Reading a nanobody interface on a putative quinol monooxygenase from Nocardia

Let's start with the two chains. The target is a putative quinol monooxygenase from Nocardia, and the sequence shown may be one domain of it.

Target sequence: MSGIHHGPGSIHCLQAPHPVFGSRRDGIGEDRTFDEGVSVPYAVIARYRVAPEDTAVVRAALEKMRTHTLREPGNLLYILHTDPADPAIFTIYEQYADESGFEAHKNTPHFAEHILGTIFPRLTERVVSFGSVLD

The binder is a nanobody of 121 residues, numbered straight along the chain as shown.

Starting binder sequence: QVQLVESGGGSVQAGGSLRLSCAASGVTSSIDLMGWFRQAPGKQREFVAAIRVKSGSTYYADSVKGRFTITRDNAKNTMYLQMDSLKPEDTAVYYCNAATDSPYPPNDQYWGQGTQVTVSS

Here is the predicted structure of the unmutated complex.
Amino acid sequence: MSGIHHGPGSIHCLQAPHPVFGSRRDGIGEDRTFDEGVSVPYAVIARYRVAPEDTAVVRAALEKMRTHTLREPGNLLYILHTDPADPAIFTIYEQYADESGFEAHKNTPHFAEHILGTIFPRLTERVVSFGSVLD
Amino acid sequence: QVQLVESGGGSVQAGGSLRLSCAASGVTSSIDLMGWFRQAPGKQREFVAAIRVKSGSTYYADSVKGRFTITRDNAKNTMYLQMDSLKPEDTAVYYCNAATDSPYPPNDQYWGQGTQVTVSS
């Protein structure tokens, strides 16, 4: 899961979201393997803790986030997890074509609606880590 | 590592204006997003507005669009919320928030203690 990345830019909103290579989560396919010679993906690992009573509402918001994020041209992966021992702890593993893809993600309307509007008010912990996917 | 200090709350008549300030100190170079949230009595905390530190992009809840303006003074690490055309339903405790891109594993979200805004009819 860990990765090496190269993140040349922090430019957000320059790149509409969409997955690149590998899984075909929404029925798309084809497009990322055609980017021969491109840089390694930029990984984001987010861990959220909420109060137990907020688990369902936060899970629903994360599912909506996933739906919209997978349509971002810069997004390659958006995988939701719960902790096996504690359903109030969520981990989101994300990959973007580069760092600018992640910057674009943070400036989307769905980020503002779901992350800022629903999730942030309910978080008791938030930790975000970054990586370059190792080849 | 980030401390947030709010000011500017108070009481005002409906239709009036207030300006909130939030000064950030500590390890502020890692701040990626600053924002305002509010909580009215008996209600869940709700998003009001946010500003992306690097790009200056702004985001507003539908209930405040056109009435509230978020800005940031980069040199002072201070965020402002200009609140115009205030309504009684804007009455709430307003909280400053900062989210950081800090290195793993520190807490990546910080909150102020809140400032009361009261709008009387």

Structures and outcomes alike are computed, not measured: what each edit does is inferred from how a structure prediction model rates the interface.

Now the site. On the target, the starting design is modelled against a helical stretch, K106 to P121, and a neighboring strand, R126 to F130. The surface is mixed: greasy side chains such as L116, F120 and F130 lie among the basic K106 and R126. On the binder, CDR1 brings D32, in a salt bridge with K106, and L33, against L116. CDR2 brings R52 and Y59, which hydrogen-bond at K106 and N107. CDR3 runs along the strand, with A99 and Q109 touching F120. Framework residues F37, R45 and F47 cover L116, G117, F120 and P121. This starting design is our first current lead.

1. The first mutant carries A50Y in CDR2 and N97I, N107D and D108F in CDR3, so A50→Y, N97→I, N107→D and D108→F. Against the target, it is predicted to be a large regression from the current lead, which stays in place. In the lead, D108 pairs with R126 through its backbone, and its side chain hydrogen-bonds to the backbone of V128. The other three make only slight contacts. The mutant's predicted pose is too uncertain to read new contacts. One plausible factor is that phenylalanine removes a negative charge beside the basic R126, but four edits arrive together and none can be blamed alone.

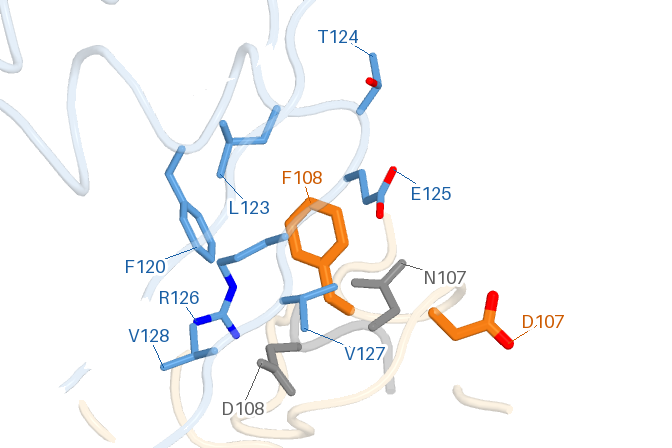
Close-up of D108→F and N107→D, with the old side chains in gray, the new ones in orange and target residues including F120, R126 and V128 in blue. Only one of the repeated predictions is pictured each time, with dashes for its possible hydrogen bonds; the text counts only contacts that most of the models share.

2. Next come A50→G in CDR2 and A99→S, T100→Q and D101→T in CDR3. Here is the target with a mutant that is predicted to associate far less readily than the current lead, so the starting design remains. In that design A99 rests on F120, T100 hydrogen-bonds to R126 through its backbone, and D101 lies against F130. The model does not settle on a dependable arrangement for the replacements. Swapping D101 for threonine gives up an acid in a neighborhood that holds K106 and R126, which may hurt, though the edits cannot be separated.

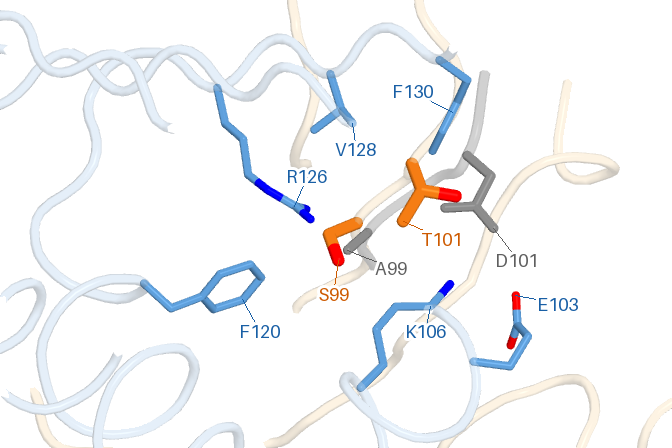
Close-up of D101→T and A99→S, with target residues K106, F120, R126 and F130 among those drawn.

3. This mutant has one edit, A99→M, at the start of CDR3. All told, it is predicted to bind the target more weakly than the current lead, and we keep the starting design. The alanine is a small side chain sitting against the target's F120. Methionine is also nonpolar but much longer, so crowding is a reasonable guess. The predicted complex is too unsure to show where the new side chain goes.

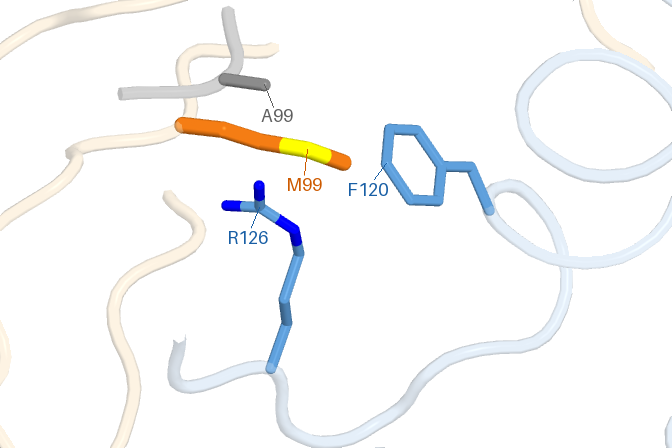
Close-up of A99→M, with target residues F120 and R126 drawn.

4. Four edits again: K54→L in CDR2, and D101→N, N107→E and D108→M in CDR3. The binder with this set is a weaker hit than the current lead, by prediction, and is set aside. K54 has no steady contact to lose, and N107 only grazes R126. D101 touches F130, while D108 holds R126 and V128. No trustworthy new contacts can be read. Two of the edits remove acids near a basic strand residue, which may cost favorable charge, but N107→E adds one back, so the blame stays shared.

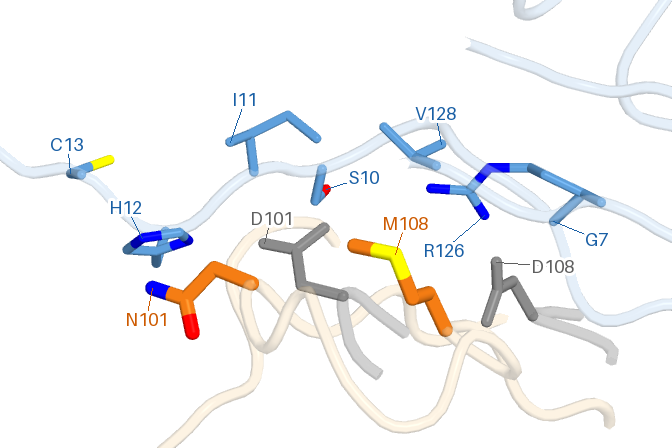
Close-up of D108→M and D101→N, with target residues including H12, R126 and V128 drawn.

5. One edit, P106→W, late in CDR3. Against the target, this is a predicted regression from the current lead, and the starting design holds. The proline makes only light contact with R126 and V127, so little direct binding is at stake. What disappears is proline's rigid ring, and the loop may depend on that stiffness. The mutant's pose is not firm enough to test the idea.

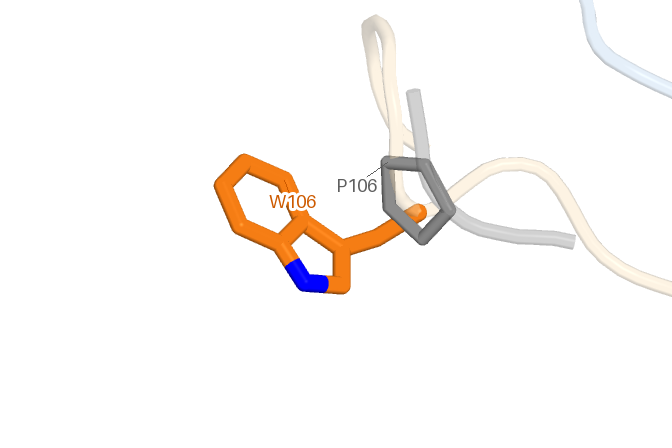
Close-up of P106→W, where no target residue is close enough to be drawn.

6. Over to CDR1, with L33→Y. Here the target meets a mutant expected to associate less readily than the current lead, so nothing is carried forward. L33 is a greasy side chain lying against the target's L116. Tyrosine is larger and brings a polar hydroxyl, which probably suits that nonpolar contact less well. The model offers no reliable new placement.

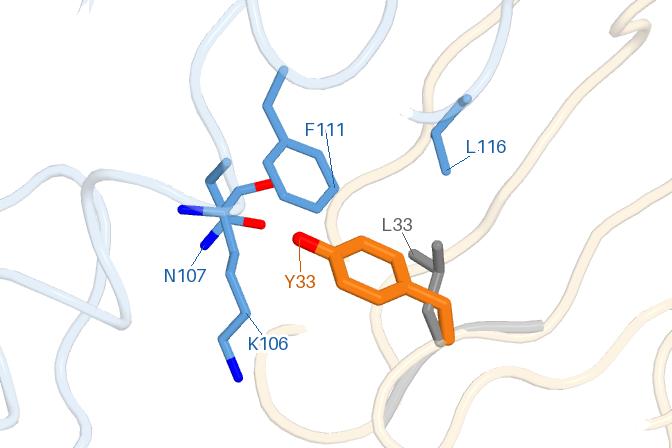
Close-up of L33→Y, laid onto the earlier design's pose, with target residues K106, N107, F111 and L116 drawn.

7. Now D32→A in CDR1, K54→I in CDR2, and S102→T and Y104→R in CDR3. All told, this mutant is predicted to bind the target much more weakly, and the starting design is still the lead. D32 is the residue with the clear job, a salt bridge to the target's K106. S102 only brushes V128, and K54 and Y104 have no steady contact. Alanine cannot carry the charge that answers K106, a likely part of the loss. With four edits and an unclear pose, it is only a part.

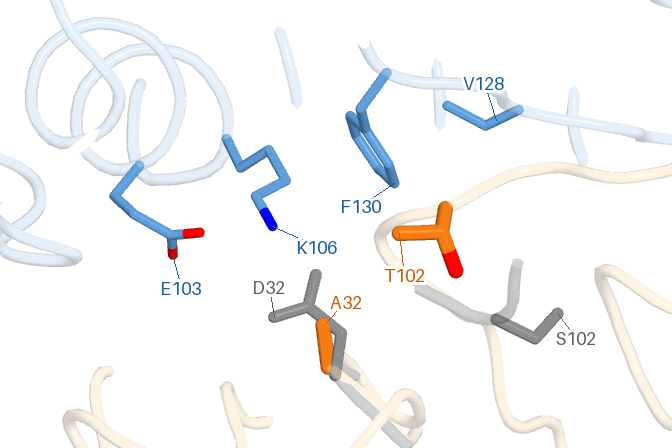
Close-up of D32→A and S102→T, laid onto the earlier design's pose, with target residues E103, K106, V128 and F130 drawn.

8. K54→S, alone, in CDR2. The binder with this edit is a far weaker hit than the current lead in the prediction, and we leave it behind. This one is puzzling. K54 makes no steady contact with the target, and the mutant's complex is too uncertain to show what changes. The contacts do not explain the result, so we simply note that the lysine seems to matter.

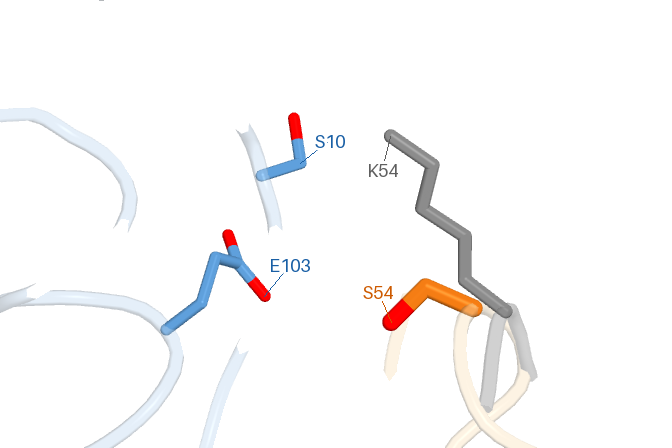
Close-up of K54→S, laid onto the earlier design's pose, with target residues S10 and E103 drawn.

9. Staying in CDR2, S57→N. Against the target, this is a predicted improvement on the current lead, and S57→N is carried forward. The serine only just reaches the target's N107. The binder's new asparagine hydrogen-bonds to it, and its longer amide side chain plausibly makes that possible. Elsewhere, the binder's own N107, in CDR3, now rests against the target's E125.

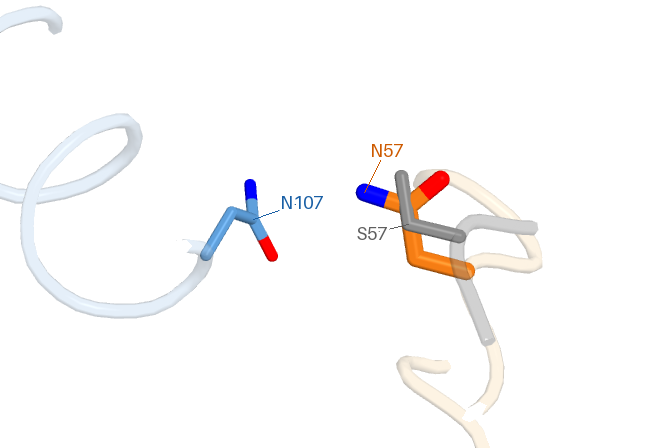
Close-up of S57→N, with target residue N107 drawn.

10. On that new lead we place R52→M and N57→Q in CDR2, and D108→W and Q109→K in CDR3. The target is predicted to associate with this mutant far less readily than with the current lead, which keeps its place. R52 hydrogen-bonds to the backbone of K106, N57 bonds to the target's N107, D108 holds R126 and V128, and Q109 lies on R126. None of the replacements can be placed with confidence. Lysine at 109 sets a positive charge near the positive R126, a possible penalty, but the four edits are not separable.

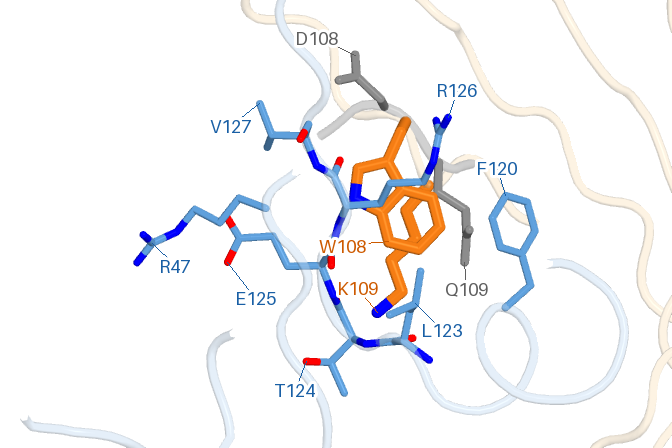
Close-up of D108→W and Q109→K, laid onto the earlier design's pose, with target residues including F120, L123, R126 and V127 drawn.

11. The same CDR3 position, now with Q109→I on its own. All told, this mutant is predicted to bind the target much more strongly, and it becomes the current lead. Glutamine lies on R126 only. Isoleucine reaches F120, L123, E125 and R126, and a nonpolar side chain is a natural match for F120 and L123. There is a price: N57 no longer hydrogen-bonds to the target's N107. The prediction favors the trade.

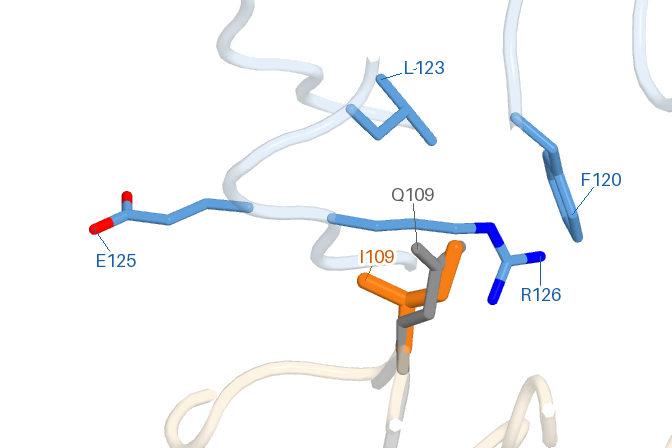
Close-up of Q109→I, with target residues F120, L123, E125 and R126 drawn.

12. Back to CDR1 for D32→L. The binder with this edit is a far weaker hit than the current lead, as modelled, and is dropped. In the lead, D32 makes its salt bridge with K106 even though the acidic E103 is also close by. Leucine has no charge to offer K106, which likely accounts for some of the loss. The new pose is too doubtful to say more.

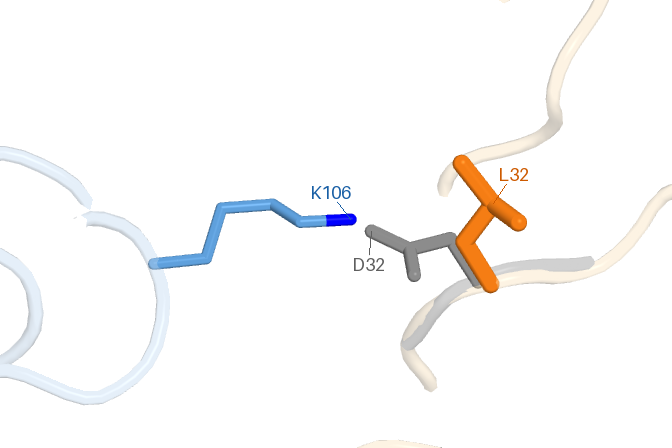
Close-up of D32→L, laid onto the earlier design's pose, with target residue K106 drawn.

13. Four edits: S30→A in CDR1, and Y104→K, D108→E and I109→L in CDR3. Against the target, the set is a predicted improvement on the current lead and is carried forward whole. A30 and K104 have no steady contact. E108 keeps a backbone hydrogen bond to R126 but loses the side-chain bond to V128. L109 still covers F120, L123 and R126, without E125. Meanwhile the unedited D101 gains salt bridges with K106 and R126, and the binder's N107 pairs backbone to backbone with V128. Those new charge pairs may help, but the gain belongs to the group.

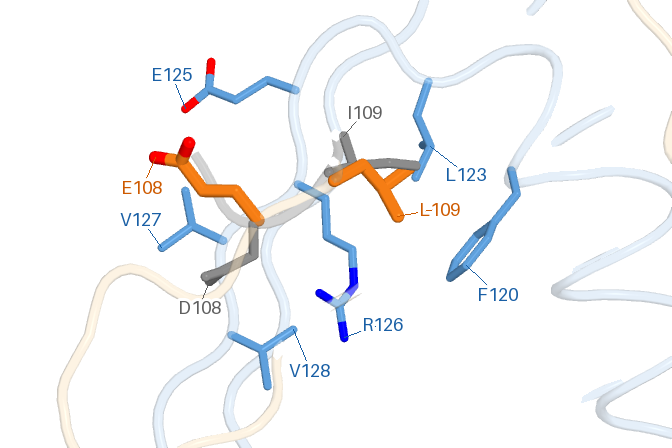
Close-up of I109→L and D108→E, with target residues including F120, L123, R126 and V128 drawn.

14. P106→S, alone, in CDR3. Here the target faces a mutant predicted to associate less readily than the current lead, so the proline stays. The serine itself picks up faint contact with R126 and V127, and E108 gains backbone pairing with R126. But the binder's N107 loses its hold on V128, both backbone and side chain. Losing proline's rigidity may let the loop shift this way.

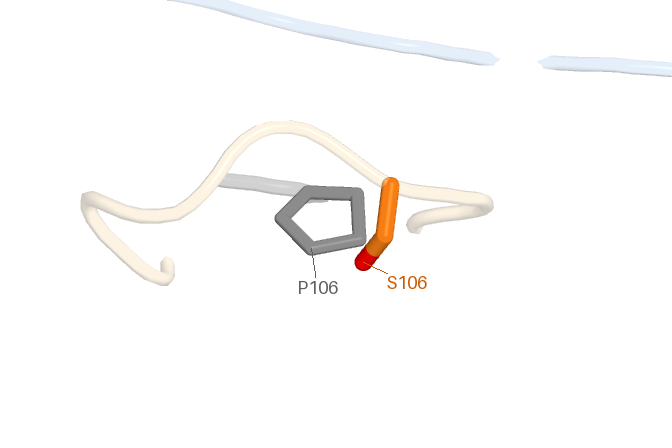
Close-up of P106→S, where no target residue is close enough to be drawn.

15. Finally, L109→I, which reverses one edit of the current lead. All told, this mutant is predicted to bind the target more weakly, and leucine is retained. L109 covers F120, L123 and R126, while isoleucine here keeps F120 and R126 but loses L123. The two side chains are equally greasy and equal in size, so the difference probably lies in where they branch.

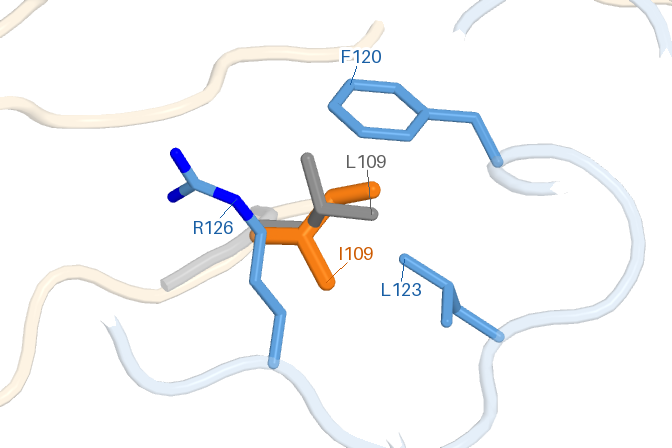
Close-up of L109→I, with target residues F120, L123 and R126 drawn.

So the overall best is the mutant from paragraph 13. It differs from the starting design by S30→A, S57→N, Y104→K, D108→E and Q109→L, and is predicted to be far better than that start.

Final binder sequence: QVQLVESGGGSVQAGGSLRLSCAASGVTSAIDLMGWFRQAPGKQREFVAAIRVKSGNTYYADSVKGRFTITRDNAKNTMYLQMDSLKPEDTAVYYCNAATDSPKPPNELYWGQGTQVTVSS

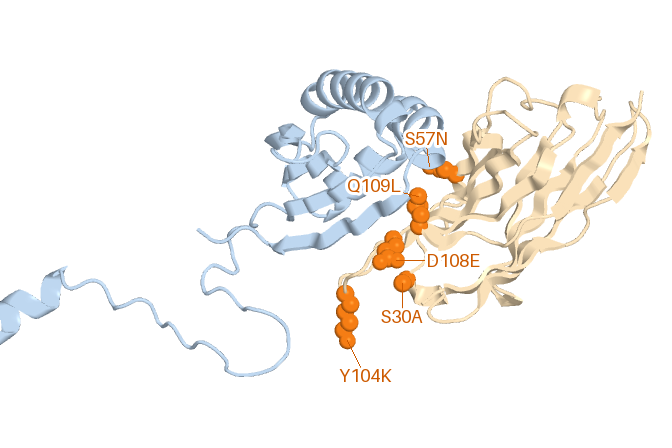
The whole final complex, with the target in pale blue, the binder in pale orange and the side chains that differ from the start as orange spheres.

What does this target want from a binder? The predictions favor a greasy side chain at 109, over F120 and L123. Leucine does better than isoleucine, and isoleucine far better than glutamine; lysine appears only in a failed group.

They favor acids facing the basic residues. D32, opposite K106, is the best supported, since leucine alone there is heavily penalized. D101 ends up bridging K106 and R126, and its replacements fail, though only in groups. At 108, an acid looks preferable to phenylalanine, methionine or tryptophan, again with the doubt that comes from grouped edits.

Near the target's L116 and F120, fit matters. L33 is preferred to tyrosine, and A99 to the longer methionine. In CDR2, asparagine at 57 beats serine when tested alone, although its hydrogen bond does not last into later designs. R52 and Y59 hold K106 and N107 in the final model; R52 is changed only within a failed group, and Y59 never.

Two positions deserve care despite offering little direct contact. P106 is favored over both tryptophan and serine, perhaps for its stiffness, and K54 over serine, for reasons the contacts do not show. The edits at 30 and 104 arrive in a successful group and remain untested alone. The framework patch of F37, Q44, R45 and F47, over L116, G117, P121 and R122, is never edited, so keeping it is the cautious choice.

The things to avoid, then, are uncharged side chains at 32, bulk at 99, polar side chains at 109, and loss of the proline at 106.